# Fitting a helical minibinder to a bacterial galactosyldiacylglycerol synthase

The target is a bacterial galactosyldiacylglycerol synthase, or possibly one domain of it: MISLKLKDTGTYLGTVEERDLQVLINQLEEEHKADTDYFICLDTIDLLAENGGSKHLISLLQQAVGESEGVEIAWTKG

The starting design is an 85-residue minibinder: SDEELAKEIAGFSIPTMKRTMTILRMQMAPYYTEVRALLAKRGASTSGVDREELSRQIRALLIKVRPLWRKLMLYKKGLEDALNQ

The site is rich in acidic residues. On its helical side, target D43, D46 and E50 lie alongside T44, L47 and N51. On the other side, strands and loops present target F39 and V71 among more acids: D8, D37, E69 and E72. The binder meets this surface with its second and third helices.

Every structure and outcome here is a computed prediction, and nothing has been measured. Each variant is built on the best design so far, the incumbent, and compared with it. Residues belong to the binder unless labelled as the target's.

## 1. Y32F+R59K+L62Y

In helix 2, Y32 rests against target C41 and hydrogen-bonds to the backbone of target E69. In helix 3, R59 contacts target Q27, including its backbone, and L62 sits on target T44.

Relative to the incumbent, this variant is predicted to bind worse. It has no reliable modelled position on the target. A bulky tyrosine may crowd target T44, but any of the three substitutions could be responsible.

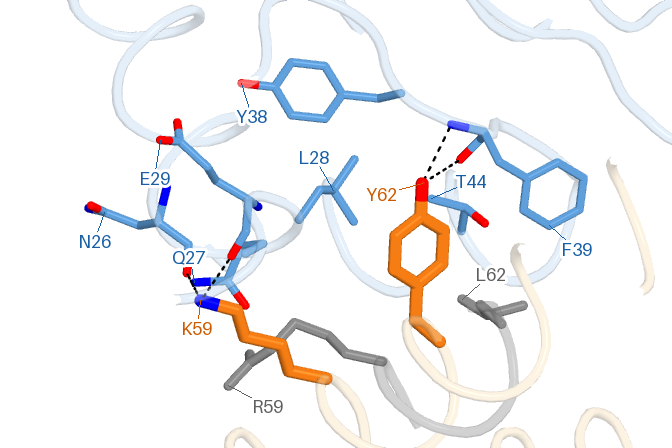
R59K and L62Y near target Q27, F39 and T44, with old side chains in gray, new ones in orange and target residues in blue. Only one of the repeated predictions is pictured each time, with dashes for its possible hydrogen bonds; only those that persist from model to model count as bonds in the text.

## 2. E34Q+R42L+R59A

In helix 2, E34 has no lasting target contact, while R42 forms a salt bridge with target E50 and a hydrogen bond with target N51. R59 lies against target Q27.

The short version: worse predicted binding. The binder's placement becomes uncertain. Removing two arginines may reduce attraction to an acidic surface, though their separate effects cannot be read here.

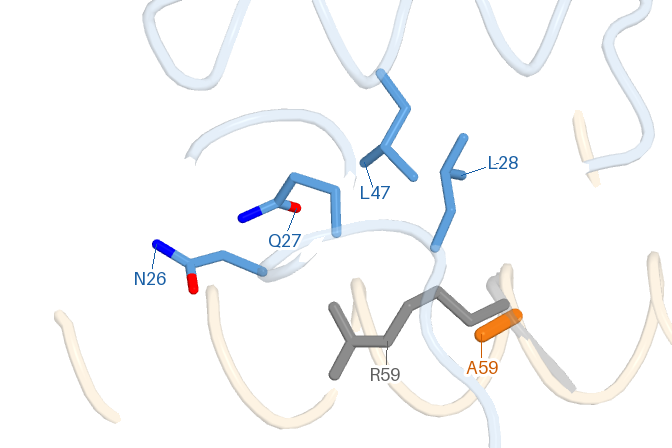
R59A near target Q27 and L47, with the variant laid onto the earlier design's pose.

## 3. R42N+W69Q

R42 reaches target E50 and N51. W69, in helix 3, spreads across target F39 and the stretch from E69 to E72, hydrogen-bonding to the backbone of target G70.

The predicted effect on binding is unfavorable, so the starting design remains the incumbent. No convincing complex emerges. Glutamine cannot cover the area that tryptophan does, which is a plausible cause, although R42N may contribute.

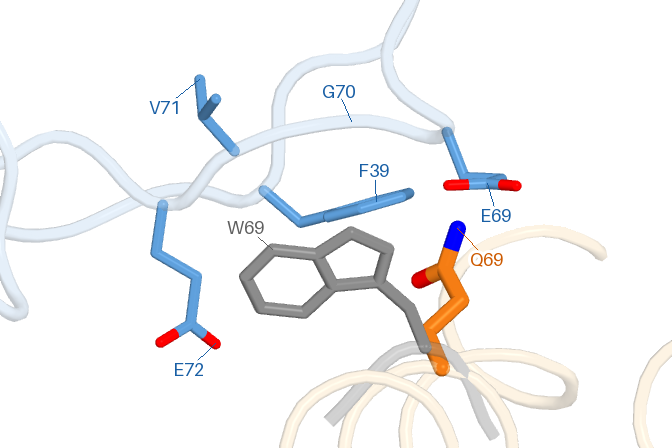
W69Q beside target F39 and E69 to E72, overlaid on the earlier design's pose.

## 4. I63Q+M73H

Both positions are in helix 3, where I63 leans on target E30 and M73 only grazes target E69.

This variant is predicted to bind better than the incumbent, and both substitutions are carried forward. H73 hydrogen-bonds to target D8, Q63 makes slight contact with target E30, and M28 now meets target E69. Polar side chains may suit these acidic loops better than greasy ones, but neither substitution is tested alone.

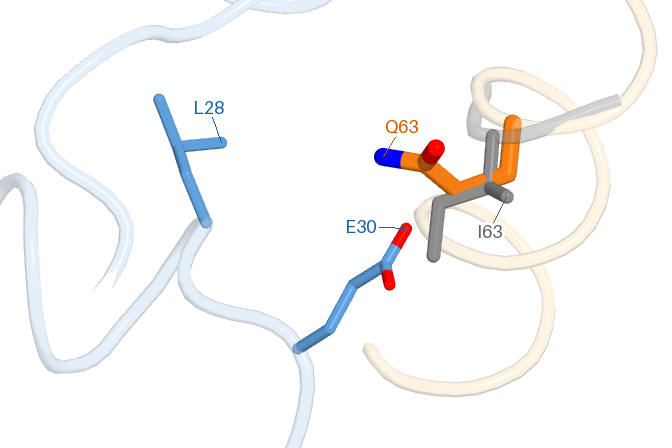
I63Q next to target L28 and E30.

## 5. V35N

V35, in helix 2, sits against target D43. Asparagine is similar in size but polar.

In short, predicted binding is about the same, and valine stays. N35 still touches target D43, and L39 gains contact with target D46. Meanwhile, R36 loses its salt bridge to target D43, and R66 its close packing with target E72. These shifts may roughly cancel.

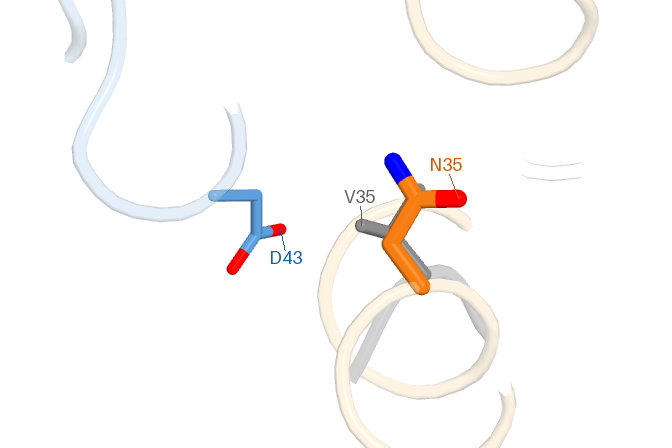
V35N beside target D43.

## 6. Y32Q

This substitution removes the aromatic side chain that lies on target C41 and bonds to the backbone of target E69.

The computed verdict is strongly favorable, making this the new incumbent. Q32 merely brushes target D43. Elsewhere, R66 gains packing against target Y38, and M28 leaves target E69. The contacts do not explain so large a gain; perhaps the ring was keeping the helices from settling comfortably.

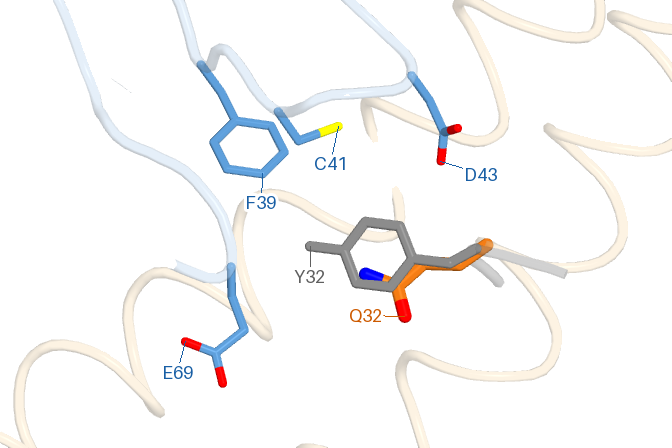
Y32Q with target F39, C41, D43 and E69.

## 7. R59A

R59 still rests against target Q27. Alanine cuts it back to a methyl group, this time with no accompanying substitution.

Compared with the incumbent, R59A is expected to bind better, and it is kept. A59 has only glancing contact with target Q27 and L47. However, R42 adds packing and a backbone hydrogen bond at target E50, and S55 bonds to target N51. R66 gives up a salt bridge to target E30, and L72 eases away from target E69.

A smaller residue may let the binder lean toward the target's helix. The result also suggests that R59A was not the trouble in variant 2, though the background differs.

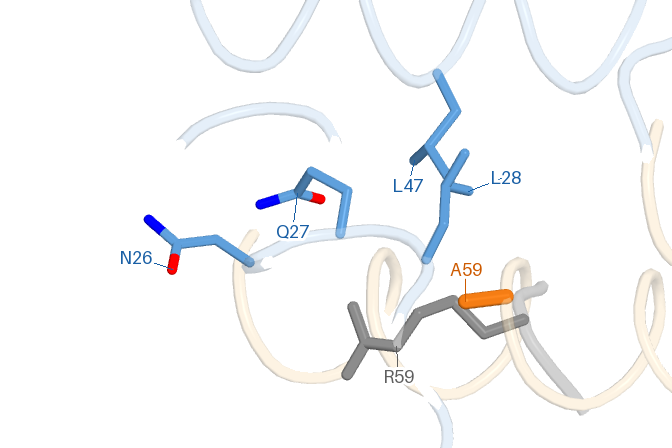
R59A near target N26, Q27, L28 and L47.

## 8. V35I+R42L+G43R

All three positions lie in helix 2. V35 touches target D43, R42 engages target E50 and N51, and G43 has no consistent partner.

The upshot is better predicted binding, and all three join the incumbent. I35 keeps the contact with target D43, L42 lies against target E50, and R43 forms salt bridges with both target D46 and E50. R51 gains a bond to the backbone of target E50 and K77 pairs with target D8, while L62 loses contact with target D43.

In effect, the arginine moves along one position, where it reaches two acids. That could explain why R42L is tolerated here, but the gain belongs to the trio.

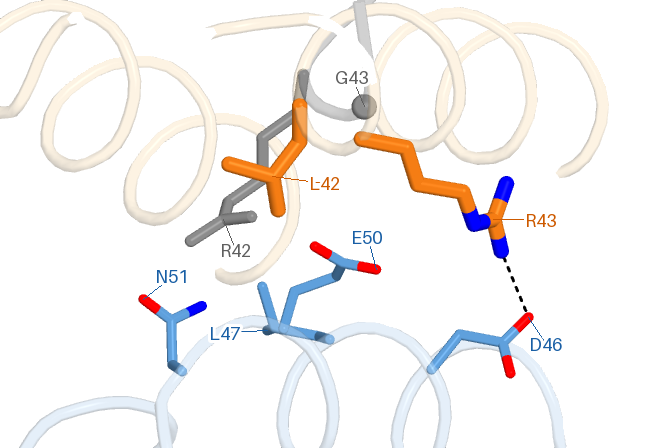
R42L and G43R facing target D46, L47, E50 and N51.

## 9. A29Q

A29 sits in helix 2 and makes no regular contact with the target.

The predicted effect is neutral, and the incumbent stands. Q29 finds no partner either, presumably because this position is too far from the target for a longer side chain to matter.

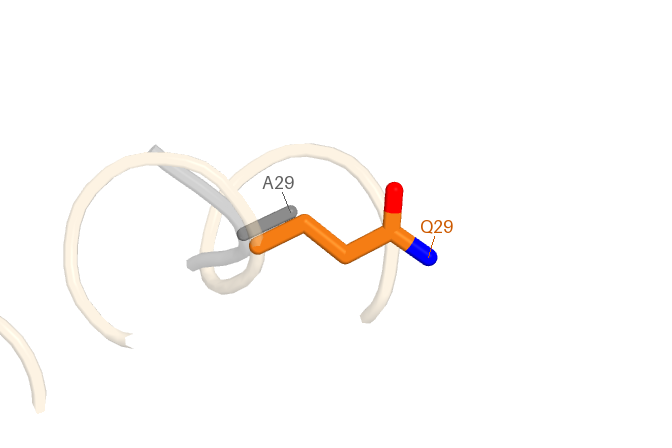
A29Q, with no target residue close enough to draw.

## 10. R66L+R70Y

These helix 3 arginines both form salt bridges with target E72, and both sit near the like charge of target K7. R66 also pairs with target D37 and lies against target Y38 and F39.

Relative to the incumbent, this variant is predicted to bind far worse. It yields no dependable bound arrangement. Any relief from repulsion by target K7 seems to be outweighed by removing the charges behind three salt bridges.

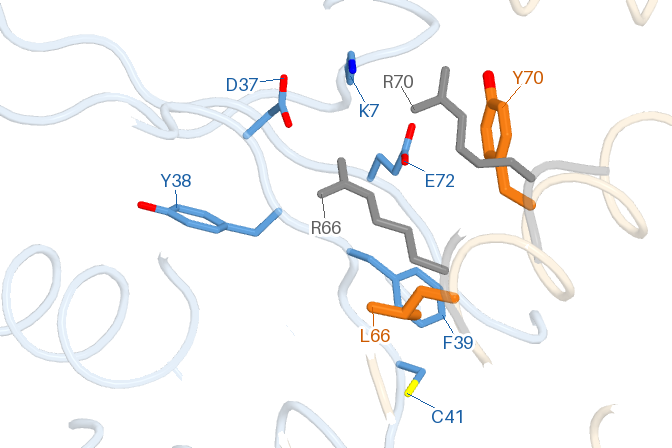
R66L and R70Y near target K7, D37, F39 and E72, placed on the earlier design's pose.

## 11. R51M+R70K+K77E

Along helix 3, R51 holds target E50 through a salt bridge and a backbone hydrogen bond. R70 pairs with target E72, and K77 with target D8.

The short version: much worse computed binding. The model cannot place the binder with confidence. R70K preserves its charge, but R51M removes one and K77E puts an acid where it could repel target D8. Those two are the likelier causes, though neither is isolated.

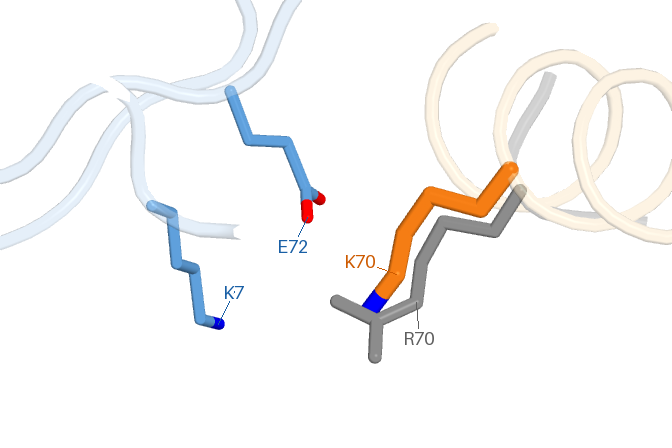
R70K beside target K7 and E72, shown in the earlier design's pose.

## 12. R25S+L62K+R66P

R25, in helix 2, forms a salt bridge with target E69. L62 covers target T44, and R66 links target D37 and E72.

The prediction is strongly unfavorable, with no trustworthy complex to inspect. Each substitution has a plausible cost: serine gives up a salt bridge, lysine brings charge to a packing position, and proline removes the arginine while tending to break the helix.

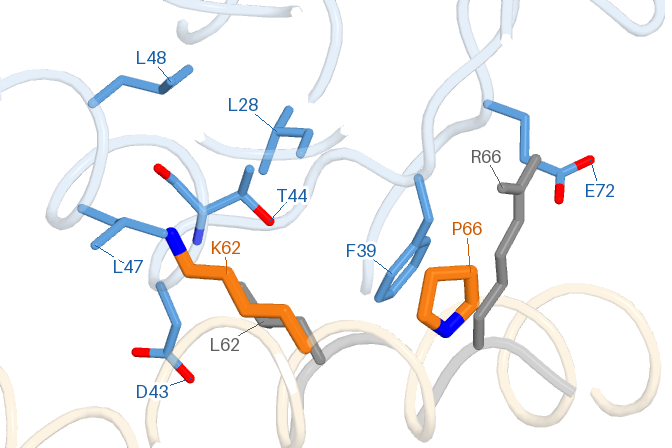
R66P and L62K near target F39, T44, L47 and E72, superimposed on the earlier design's pose.

## 13. R36H

R36, in helix 2, lies against target D43 and forms a salt bridge with it.

R36H is expected to bind about as well as the incumbent, which keeps its arginine. H36 hydrogen-bonds to target D43, while L39 loses contact with target L47. A hydrogen bond appears to be an adequate replacement, consistent with variant 5, which loses the same salt bridge at no clear cost.

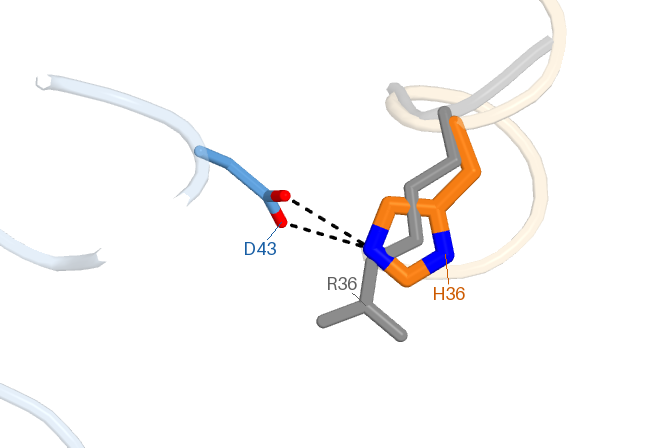
R36H next to target D43.

## 14. R51K+S55T+L72M

These are three conservative substitutions in helix 3. R51 grips target E50, S55 hydrogen-bonds to target N51, and L72 just reaches target E69.

In brief, binding is predicted to be worse. T55 keeps its hydrogen bond and adds contact with target L47, and M72 settles against target E69. But K51 scarcely reaches target E50, and K76 loses its salt bridge to target E69. The extra packing apparently fails to repay the lost charge pairs.

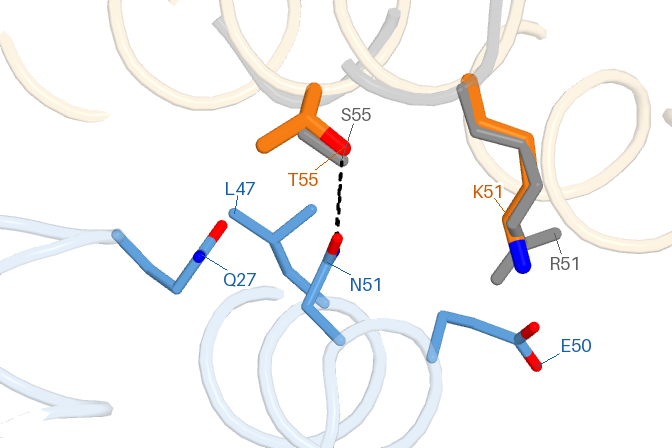
S55T and R51K near target L47, E50 and N51.

## 15. R43W

R43 bridges target D46 and E50 from helix 2. Tryptophan replaces its flexible, charged side chain with a broad, neutral ring system.

The computed call is strongly unfavorable, and no clear binding position emerges. As a lone substitution, this ties the loss to position 43. The missing salt bridges, the ring's bulk or both could be the reason.

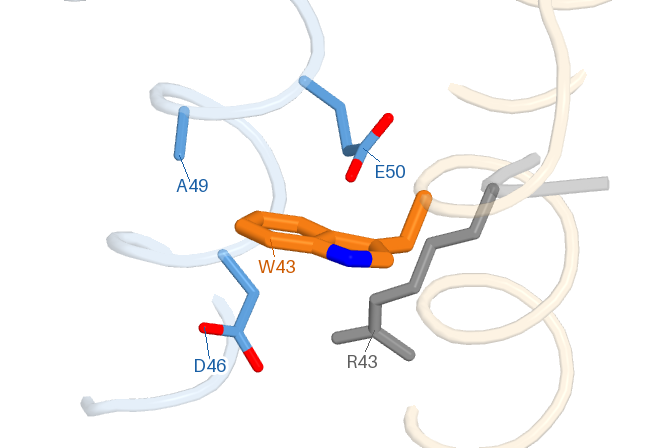
R43W near target D46, A49 and E50, laid onto the earlier design's pose.

## 16. L39R+R51H

L39, in helix 2, nestles among target D43, D46 and L47. R51 holds both the side chain and the backbone of target E50.

Against the incumbent, this variant is predicted to bind far worse, and its bound geometry is unresolved. Arginine may fit poorly in the leucine's space despite the nearby acids, while the shorter, mostly neutral histidine is unlikely to reproduce the contacts of R51.

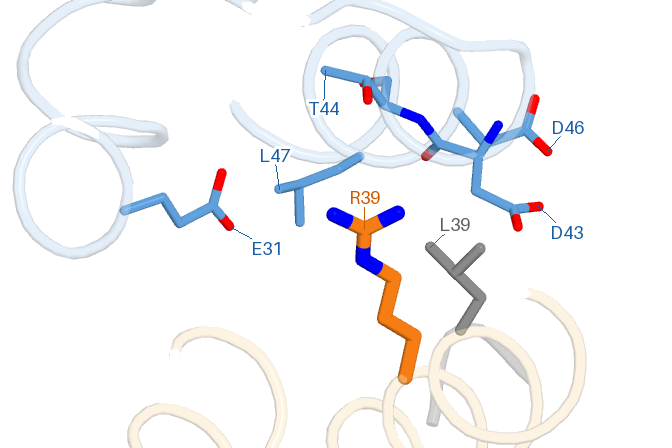
L39R among target D43, T44, D46 and L47.

## The final design and what this target wants

The best design is variant 8, which carries Y32Q+V35I+R42L+G43R+R59A+I63Q+M73H and is predicted to bind far better than the start.

Its sequence is: SDEELAKEIAGFSIPTMKRTMTILRMQMAPYQTEIRALLAKLRASTSGVDREELSRQIAALLQKVRPLWRKLHLYKKGLEDALNQ

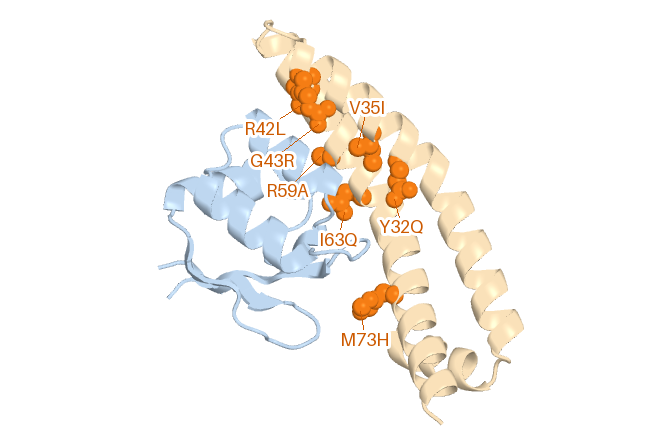
The final complex, with the target in pale blue, the binder in pale orange and side chains that differ from the start as orange spheres.

The predictions favor positive charges placed within reach of the target's acids. R43 and R51 meet target E50, with R43 also reaching target D46. R66 and R70 share target E72, and R66 adds target D37. R25 and K76 pair with target E69, and K77 with target D8. Of these, only R43 is tested alone; the case for the rest comes from grouped substitutions or modelled contacts.

Between the charges, the models favor hydrophobic packing: I35, L39, I58 and L62 against the target's helix, and V65 and W69 over target F39. Polar residues complete the interface, with S55 bonding to target N51, Q63 to the backbone of target L28, and H73 to target D8. Glutamine is preferred to tyrosine at 32 and alanine to arginine at 59, even though each touches the target less. Positions 29, 35 and 36 show some tolerance.

The predictions argue against stripping or reversing the main positive charges, or assuming that lysine can replace arginine at 51. With less certainty about individual causes, they also disfavor charged residues at 39 and 62, losing the tryptophan at 69, and placing proline within helix 3.